How does an antibody grip a surface where acidic side chains crowd around a patch of hydrophobic ones? That is the problem at this site on a DUF3297 family protein from an unclassified Variovorax. Covering nonpolar groups is generally favorable, but a charge that loses its water usually needs a partner in return. All structures and binding effects described here are computed predictions, and none has been measured.

The target sequence: MNDSTTRPDLPDHLSIDPRSAHHVAAVFEHDIGIRFNGKDRADVEEYCVSEGWIKVPAGKTLDRKGKPLMLKLKGKVEAFYR

The starting antibody Fv: VH: QVQLVQSGAEVKKPGSSVKVSCKASGGFSYSEAISWVRQAPGQGLEWMGGIIAIIDTTNYAQKFQGRVTITADESTSTAYMELSSLRSEDTAVYYCARAEPRMRPKSGAYDDGLEIWGQGTTVTVSS VL: QSALTQPASVSASPGQSITISCTGTSSDIGNRNYVSWYQQHPGKAPKLLIFDVKRRPSGVSHRFSGSKSGNTASLTISGLQAEDEADYYCSSANSGDTVVFGTGTKVTVL

Here is the predicted structure of the unmutated complex.
């Protein structure tokens, strides 16, 4: 009996938004961690390791369409499975 | 790995207050709250409230509104829970807890999946 | 005080499977996918078994599984072992603002 599933490599660019071209549903079946400038962040909605940025909501502030206002933060990004 | 370390046991008189601390060794999360959960002897778990320290957002269970104050000191990565007007039914173990930070699709909930728990602080209220 | 409803106790023999129910409202469970399950041995802090209805954190046995139908979430423990004897609690995160726990279920391994 084989109960293992091969876990795909985390992509360089990933978004939690299923409508994004950078959404890879298979990776979200596993625990994903993000460190930004050496500190864990749980609020990351999109990242790019090679370009060195993350996108996070700006608290509870909403844009004109009623969606969370997003900030793009530049820095060192590490994505990993827990 | 984040650890949550709580202050020691307290014995209190009815009518007084208690303030329990919870130090997050890996620092605070931007989106995952530090929650406070208590458990009276022989009873179930009861969520009291939580704080997302970095954005200074607090939420309280309705039962505790007006008696509980949850704060945080970002410089020391320490959250605090203060319960006032103590009575004997407040005798309990008080836990702080937090979700493990994860990149995951969400629908706005921040306090689900409390994976990291402090060791608990016993507060005894007796005359 | 609107705790989620769980059976007070469930028992079975080693090797059997059990299922623990957790019932709330549509705003607690039916319309939400933020149900968690915790195991608690006496004198210990709770341990997370399941979050987001059916997901297991790293290190949690595949013998634990979660599901939801309507306003009822379920935890299934397969291949019951002596160390599974504990109290079990469900919880639901409501609109991101509050959390409610279930009433708790004592599991006894016969």
């Amino acid at each position: 009996m084989n109960d293992s599933t091969t876990r795909p490599d985390l992509p360089d660019h990933l978004s939690i938004d299923p409508r994004s071209a950078h959404h890879v549903a298979a990776v979200f079946e596993h625990d994903i961690g993000i460190r930004f400038n050496g500190k864990d962040r749980a609020d990351v909605e999109e990242y790019c390791v090679s370009e060195g940025w993350i996108k996070v909501p700006a608290g509870k502030t909403l844009d004109r369409k009623g969606k969370p206002l997003m900030l793009k933060l530049k820095g060192k990004v590490e994505a990993f499975y827990r | 790995q984040v650890q949550l370390v709580q202050s020691g046991a307290e014995v209190k008189k009815p009518g007084s207050s208690v303030k329990v601390s919870c130090k997050a060794s890996g620092g605070f999360s931007y989106s995952e709250a530090i929650s406070w959960v208590r458990q009276a002897p022989g009873q179930g778990l009861e969520w009291m409230g939580g704080i997302i320290a970095i954005i200074d957002t607090t939420n309280y269970a309705q039962k505790f509104q007006g008696r509980v104050t949850i704060t945080a000191d970002e410089s020391t990565s320490t959250a605090y829970m203060e319960l006032s007007s103590l009575r004997s039914e407040d005798t309990a173990v008080y836990y702080c807890a937090r979700a493990e930070p994860r990149m995951r699709p969400k629908s706005g909930a921040y306090d689900d999946g409390l994976e990291i728990w402090g060791q608990g602080t016993t507060v005894t209220v007796s005359s | 005080q609107s705790a989620l409803t769980q059976p007070a106790s469930v028992s079975a023999s080693p090797g059997q499977s059990i299922t623990i129910s957790c019932t709330g409202t549509s705003s607690d469970i039916g319309n939400r996918n933020y149900v968690s399950w915790y195991q608690q041995h006496p004198g210990k802090a709770p341990k997370l078994l399941i979050f987001d209805v059916k997901r297991r954190p790293s290190g949690v046995s595949h013998r634990f599984s979660g599901s939801k139908s309507g306003n009822t979430a379920s935890l299934t423990i397969s291949g019951l072992q002596a160390e599974d004897e504990a109290d079990y609690y469900c919880s639901s995160a409501n609109s991101g603002d509050t959390v409610v726990f279930g009433t708790g279920t004592k599991v006894t391994v016969l």

HC and LC mark the binder's heavy and light chains, and numbering runs sequentially along each chain. At the start, CDR-H3 lies across the target's hydrophobic strand residues, CDR-H1 meets the target loop from R41 to D43, and CDR-L2 sits beside target F28 to D31.

What happens when HC R102M replaces an arginine in CDR-H3 with methionine? The variant ranks worse than the starting design and is dropped. The arginine rests against target D31 and forms a salt bridge with it, whereas the variant cannot be placed reliably. Methionine is long but neutral, so the missing charge is the likely cause.

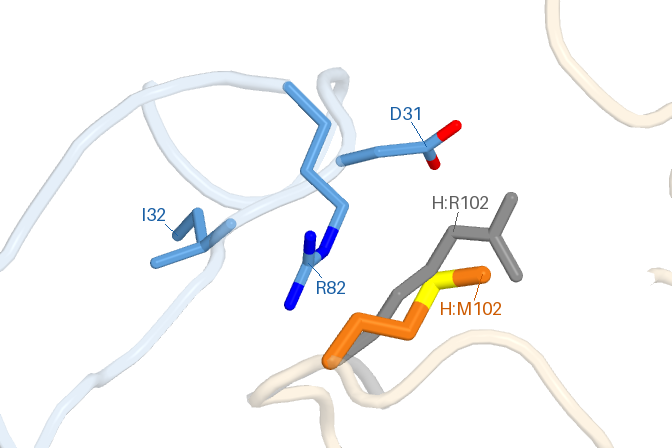
HC R102M with target D31, I32 and R82, showing the old side chain in gray, the new one in orange and target residues in blue. In every panel, a dashed line is a polar contact in that particular model; the discussion ignores those that don't recur across predictions.

How does HC S31D, in CDR-H1, fare? The modelled interface improves, and the mutation is carried forward. The serine touched target A42 and D43 and hydrogen-bonded to their backbone. The aspartate keeps only the contact with D43, bringing like charges together, and HC E32 eases off target A42. These contacts do not explain the gain.

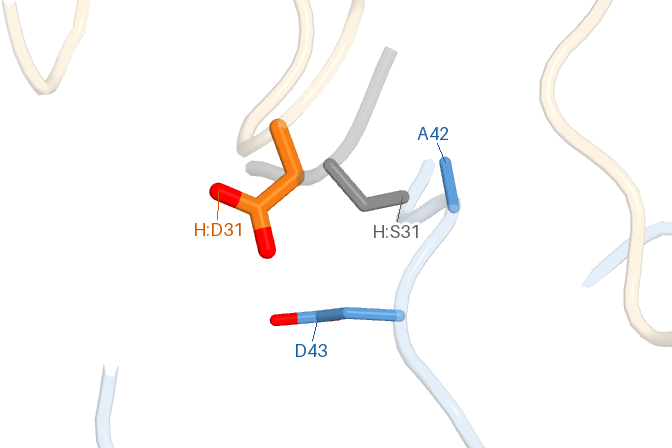
HC S31D with target A42 and D43.

What does LC R32Y do in CDR-L1? It ranks far worse than the best design so far and is discarded. The arginine has no stable contact with the target, yet the tyrosine variant has no dependable pose, so direct contacts offer no explanation.

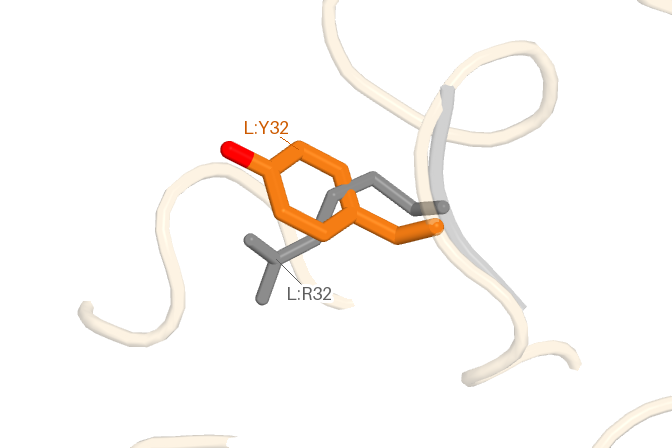
LC R32Y overlaid on the earlier design's pose, with no target residue near enough to draw.

Can leucine stand in for a CDR-H3 proline, as in HC P101L? The modelled interface deteriorates sharply, so proline stays. It nestles against target D40 and A42 while its backbone hydrogen-bonds to target R82. With leucine the binder's placement becomes uncertain, perhaps because the proline ring holds the loop in shape.

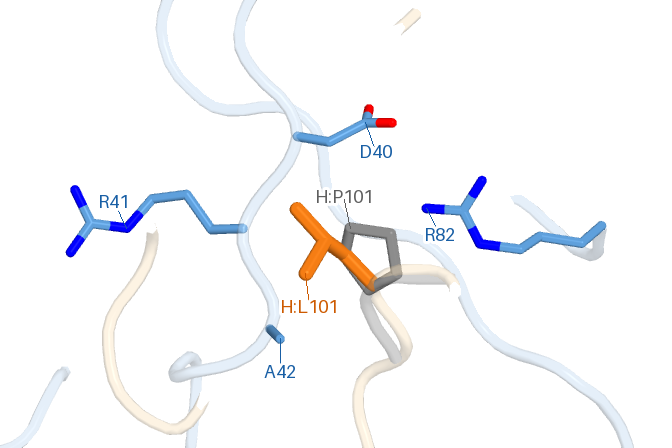
HC P101L with target D40, R41, A42 and R82.

What follows when LC P57D puts an acid into CDR-L2? This variant ranks far worse and is set aside. The proline only grazes target D31, and no trustworthy pose emerges with aspartate. Repulsion from target D31 is a plausible reason, as is a loosened backbone.

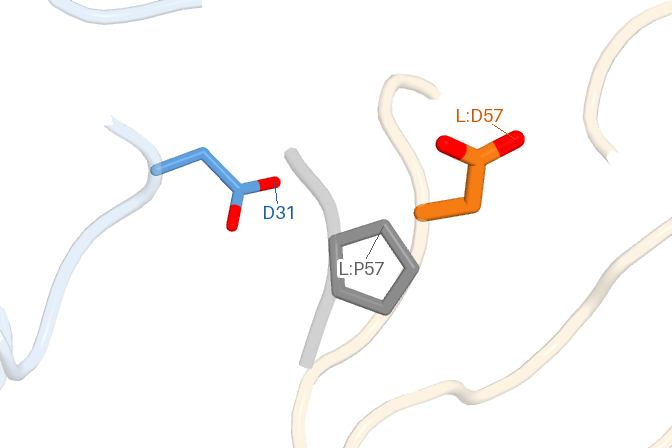
LC P57D with target D31.

How does the design respond to LC R55L, also in CDR-L2? It ranks far better, and the variant becomes the best design so far. The arginine hydrogen-bonded to the backbone of target F28 and H30, though its initial salt bridge to target D31 had already gone. Leucine instead lies against target E29, and neighboring LC K54 gains a salt bridge to that glutamate. HC R102 loses its packing against target D31 but keeps the charge pairing. The smaller, nonpolar side chain may let the loop settle where the lysine can reach its partner.

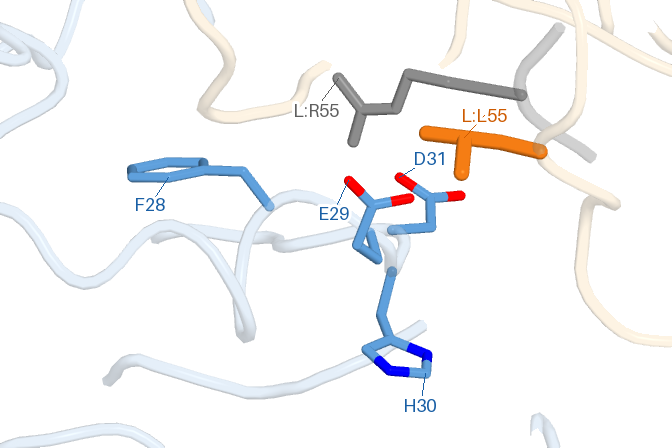
LC R55L with target F28, E29, H30 and D31.

With that leucine in place, what comes of LC R32Y? The modelled interface deteriorates, and arginine is retained. Neither side chain steadily touches the target, and although HC R102 packs against target D31 again, the contacts leave the loss unexplained.

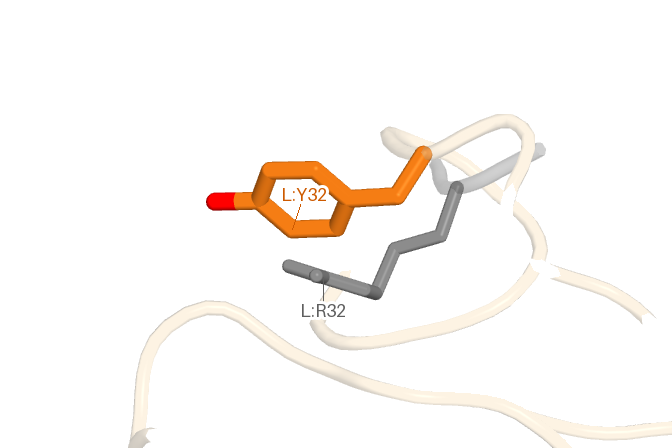
LC R32Y, with no target residue close enough to show.

What is the effect of an aromatic ring in CDR-H3, through HC P101F? The variant ranks far worse and is not kept. Phenylalanine preserves the proline's contacts and adds target R41. Elsewhere, HC I55 reaches target K60 and HC R102 leans on target D31, while HC M103 loses target E45. The added contacts may come at the cost of the loop shape that proline supports.

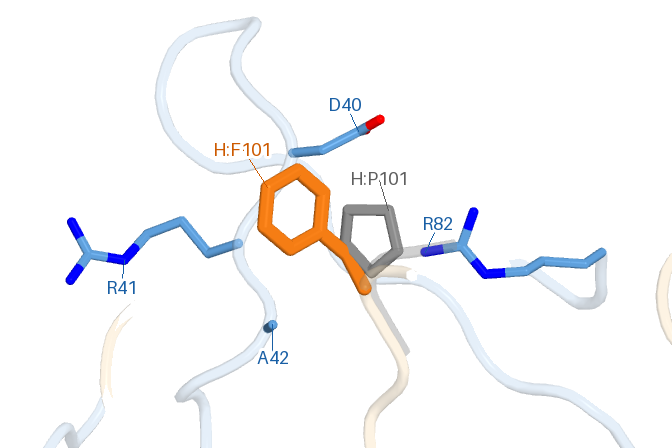
HC P101F with target D40, R41, A42 and R82.

How does tryptophan do at that position, in HC P101W? It too ranks far worse and is dropped. The proline's fit against target D40, A42 and R82 gives way to an uncertain pose. Bulk may add to the cost of losing the backbone constraint.

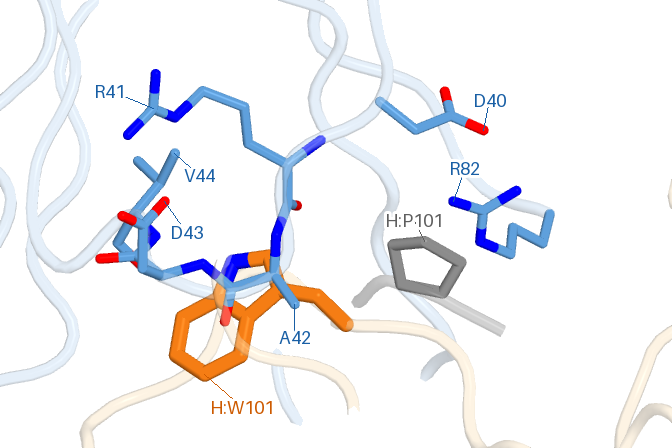
HC P101W overlaid on the earlier design's pose, with target D40, R41, A42, D43, V44 and R82.

What about the framework mutation LC F51M? The modelled interface deteriorates greatly, so phenylalanine remains. Its ring lies against target D31, whereas methionine finds no lasting contact. HC E32 gains contact with target A42, and LC L55 with target H30, but the salt bridge from LC K54 to target E29 disappears, along with a hydrogen bond from HC K106 to the backbone of target A42. The rigid ring probably helps seat both chains.

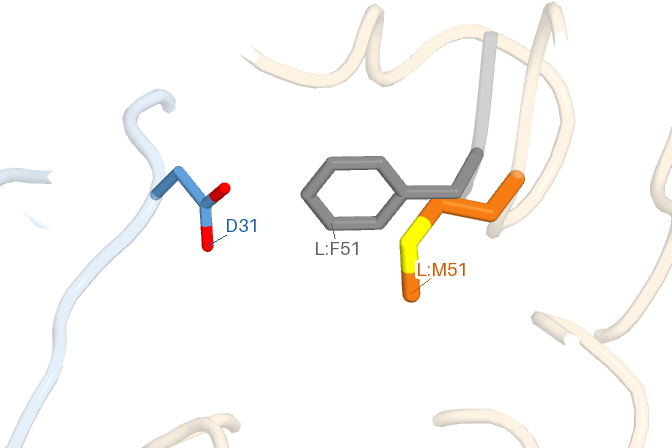
LC F51M with target D31.

Does shortening an acid in CDR-H1 with HC E32D make a difference? The variant ranks worse, and glutamate stays. Either residue merely brushes target A42. HC R102 regains its packing on target D31, and HC D31 comes near the like charge of target D43. That proximity also accompanied an earlier improvement, so it is a doubtful explanation.

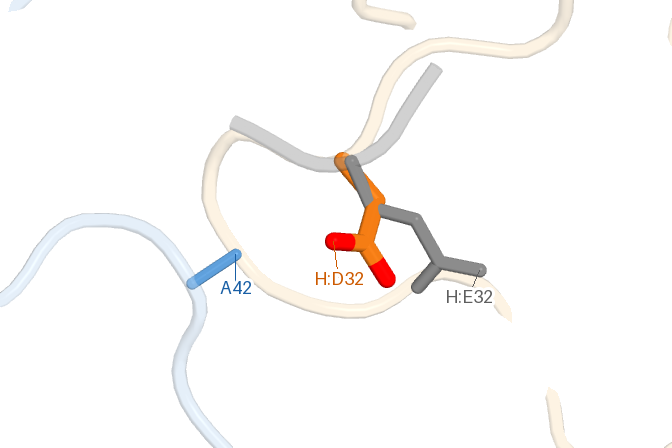
HC E32D with target A42.

What if HC M103I trades one hydrophobic CDR-H3 residue for another? The result ranks far worse and is discarded. Methionine reaches among target L14, S15, I16, I32, I34, V44, E45 and Y47, and its backbone hydrogen-bonds to that of I32. Isoleucine touches only target I32, G33, I34 and A42, without that bond. The pose shifts: HC Y30 meets target P57 and P68, while HC D31 and HC E100 lose their packing against target D43 and R82, respectively. A side chain branched near the backbone apparently cannot enter where slender, flexible methionine does.

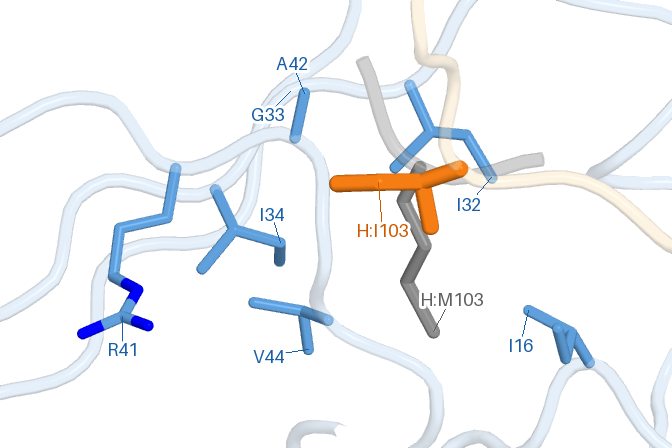
HC M103I with target I16, I32, G33, I34, R41, A42 and V44.

Where does LC K54Q, in CDR-L2, leave the design? The modelled interface deteriorates, so lysine is kept. Its salt bridge to target E29 dwindles to a glancing contact from glutamine, although HC R102 again rests on target D31. This suggests that the position needs a charge, which a neutral amide cannot supply.

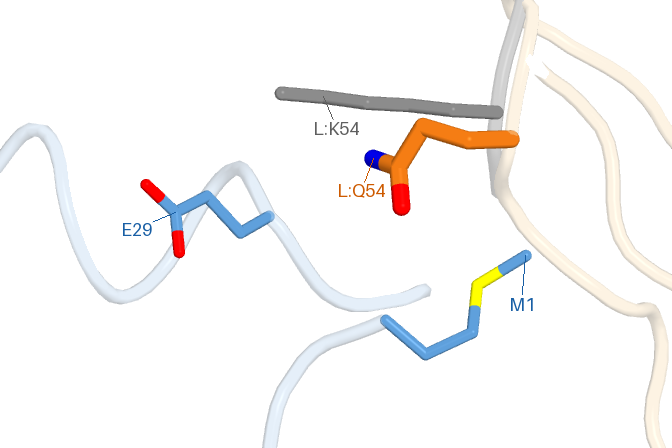
LC K54Q with target M1 and E29.

What results when HC P101S brings a small, polar residue into CDR-H3? The modelled interface deteriorates steeply, and proline keeps its place. Where proline sits against target D40 and A42 and makes its backbone hydrogen bond to target R82, serine leaves the pose in doubt. Since a small side chain fares poorly here, as leucine, phenylalanine and tryptophan do, the shared cause is more likely the loss of proline's ring than excess bulk.

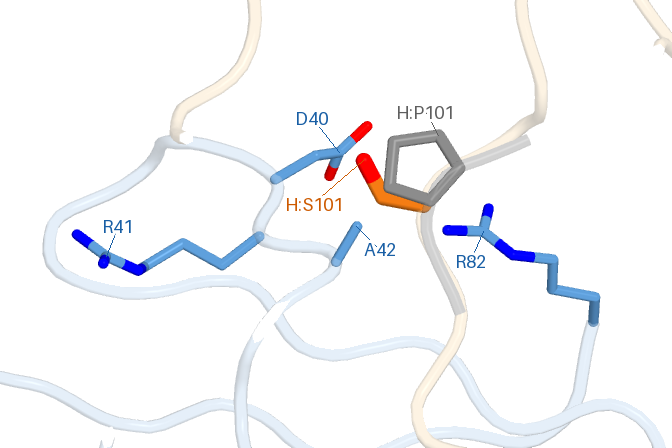
HC P101S with target D40, R41, A42 and R82.

How does HC K106M, in CDR-H3, compare with the best design so far? It ranks far worse and is not adopted. Lysine hydrogen-bonds to the backbone of target A42, while the methionine variant has no reliable placement. Methionine has a similar shape but no side-chain hydrogen-bond donor, so losing that bond, or the positive charge near an acidic surface, may be responsible.

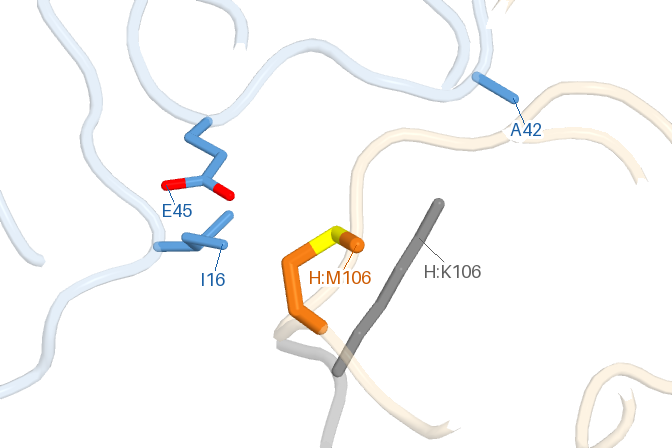
HC K106M with target I16, A42 and E45.

The best design overall carries HC S31D and LC R55L. It ranks far better than the start, and its interface is predicted with moderate confidence.

Its sequence: VH: QVQLVQSGAEVKKPGSSVKVSCKASGGFSYDEAISWVRQAPGQGLEWMGGIIAIIDTTNYAQKFQGRVTITADESTSTAYMELSSLRSEDTAVYYCARAEPRMRPKSGAYDDGLEIWGQGTTVTVSS VL: QSALTQPASVSASPGQSITISCTGTSSDIGNRNYVSWYQQHPGKAPKLLIFDVKLRPSGVSHRFSGSKSGNTASLTISGLQAEDEADYYCSSANSGDTVVFGTGTKVTVL

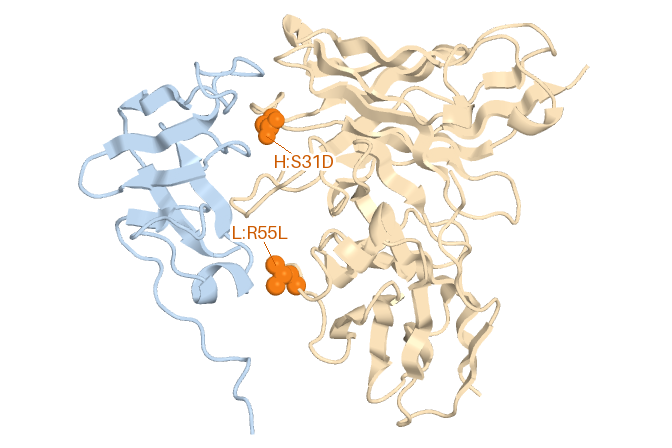
The final complex, with the target pale blue, the binder pale orange and the side chains changed by HC S31D and LC R55L as orange spheres.

The predictions favor a binder built around CDR-H3, with unbranched HC M103 in the target's hydrophobic patch and proline at HC 101 against target D40 and A42. They also favor positive side chains around that core: HC R102 for target D31, LC K54 for target E29 and HC K106 for the backbone of target A42. At the edges they prefer aromatic LC F51 on target D31, leucine at LC 55 against target E29, aspartate at HC 31 and glutamate at HC 32. HC S29, Y30, E100 and P105 also meet the target, at D40, R41, R82 and F28 respectively, but remain untested.

The changes to avoid, on these predictions, are branching at HC 103, replacing the HC 101 proline with a small or large residue, neutralizing those positive side chains, and putting an acid at LC 57. Tyrosine at LC 32 is also disfavored, even though that position makes no steady contact with the target.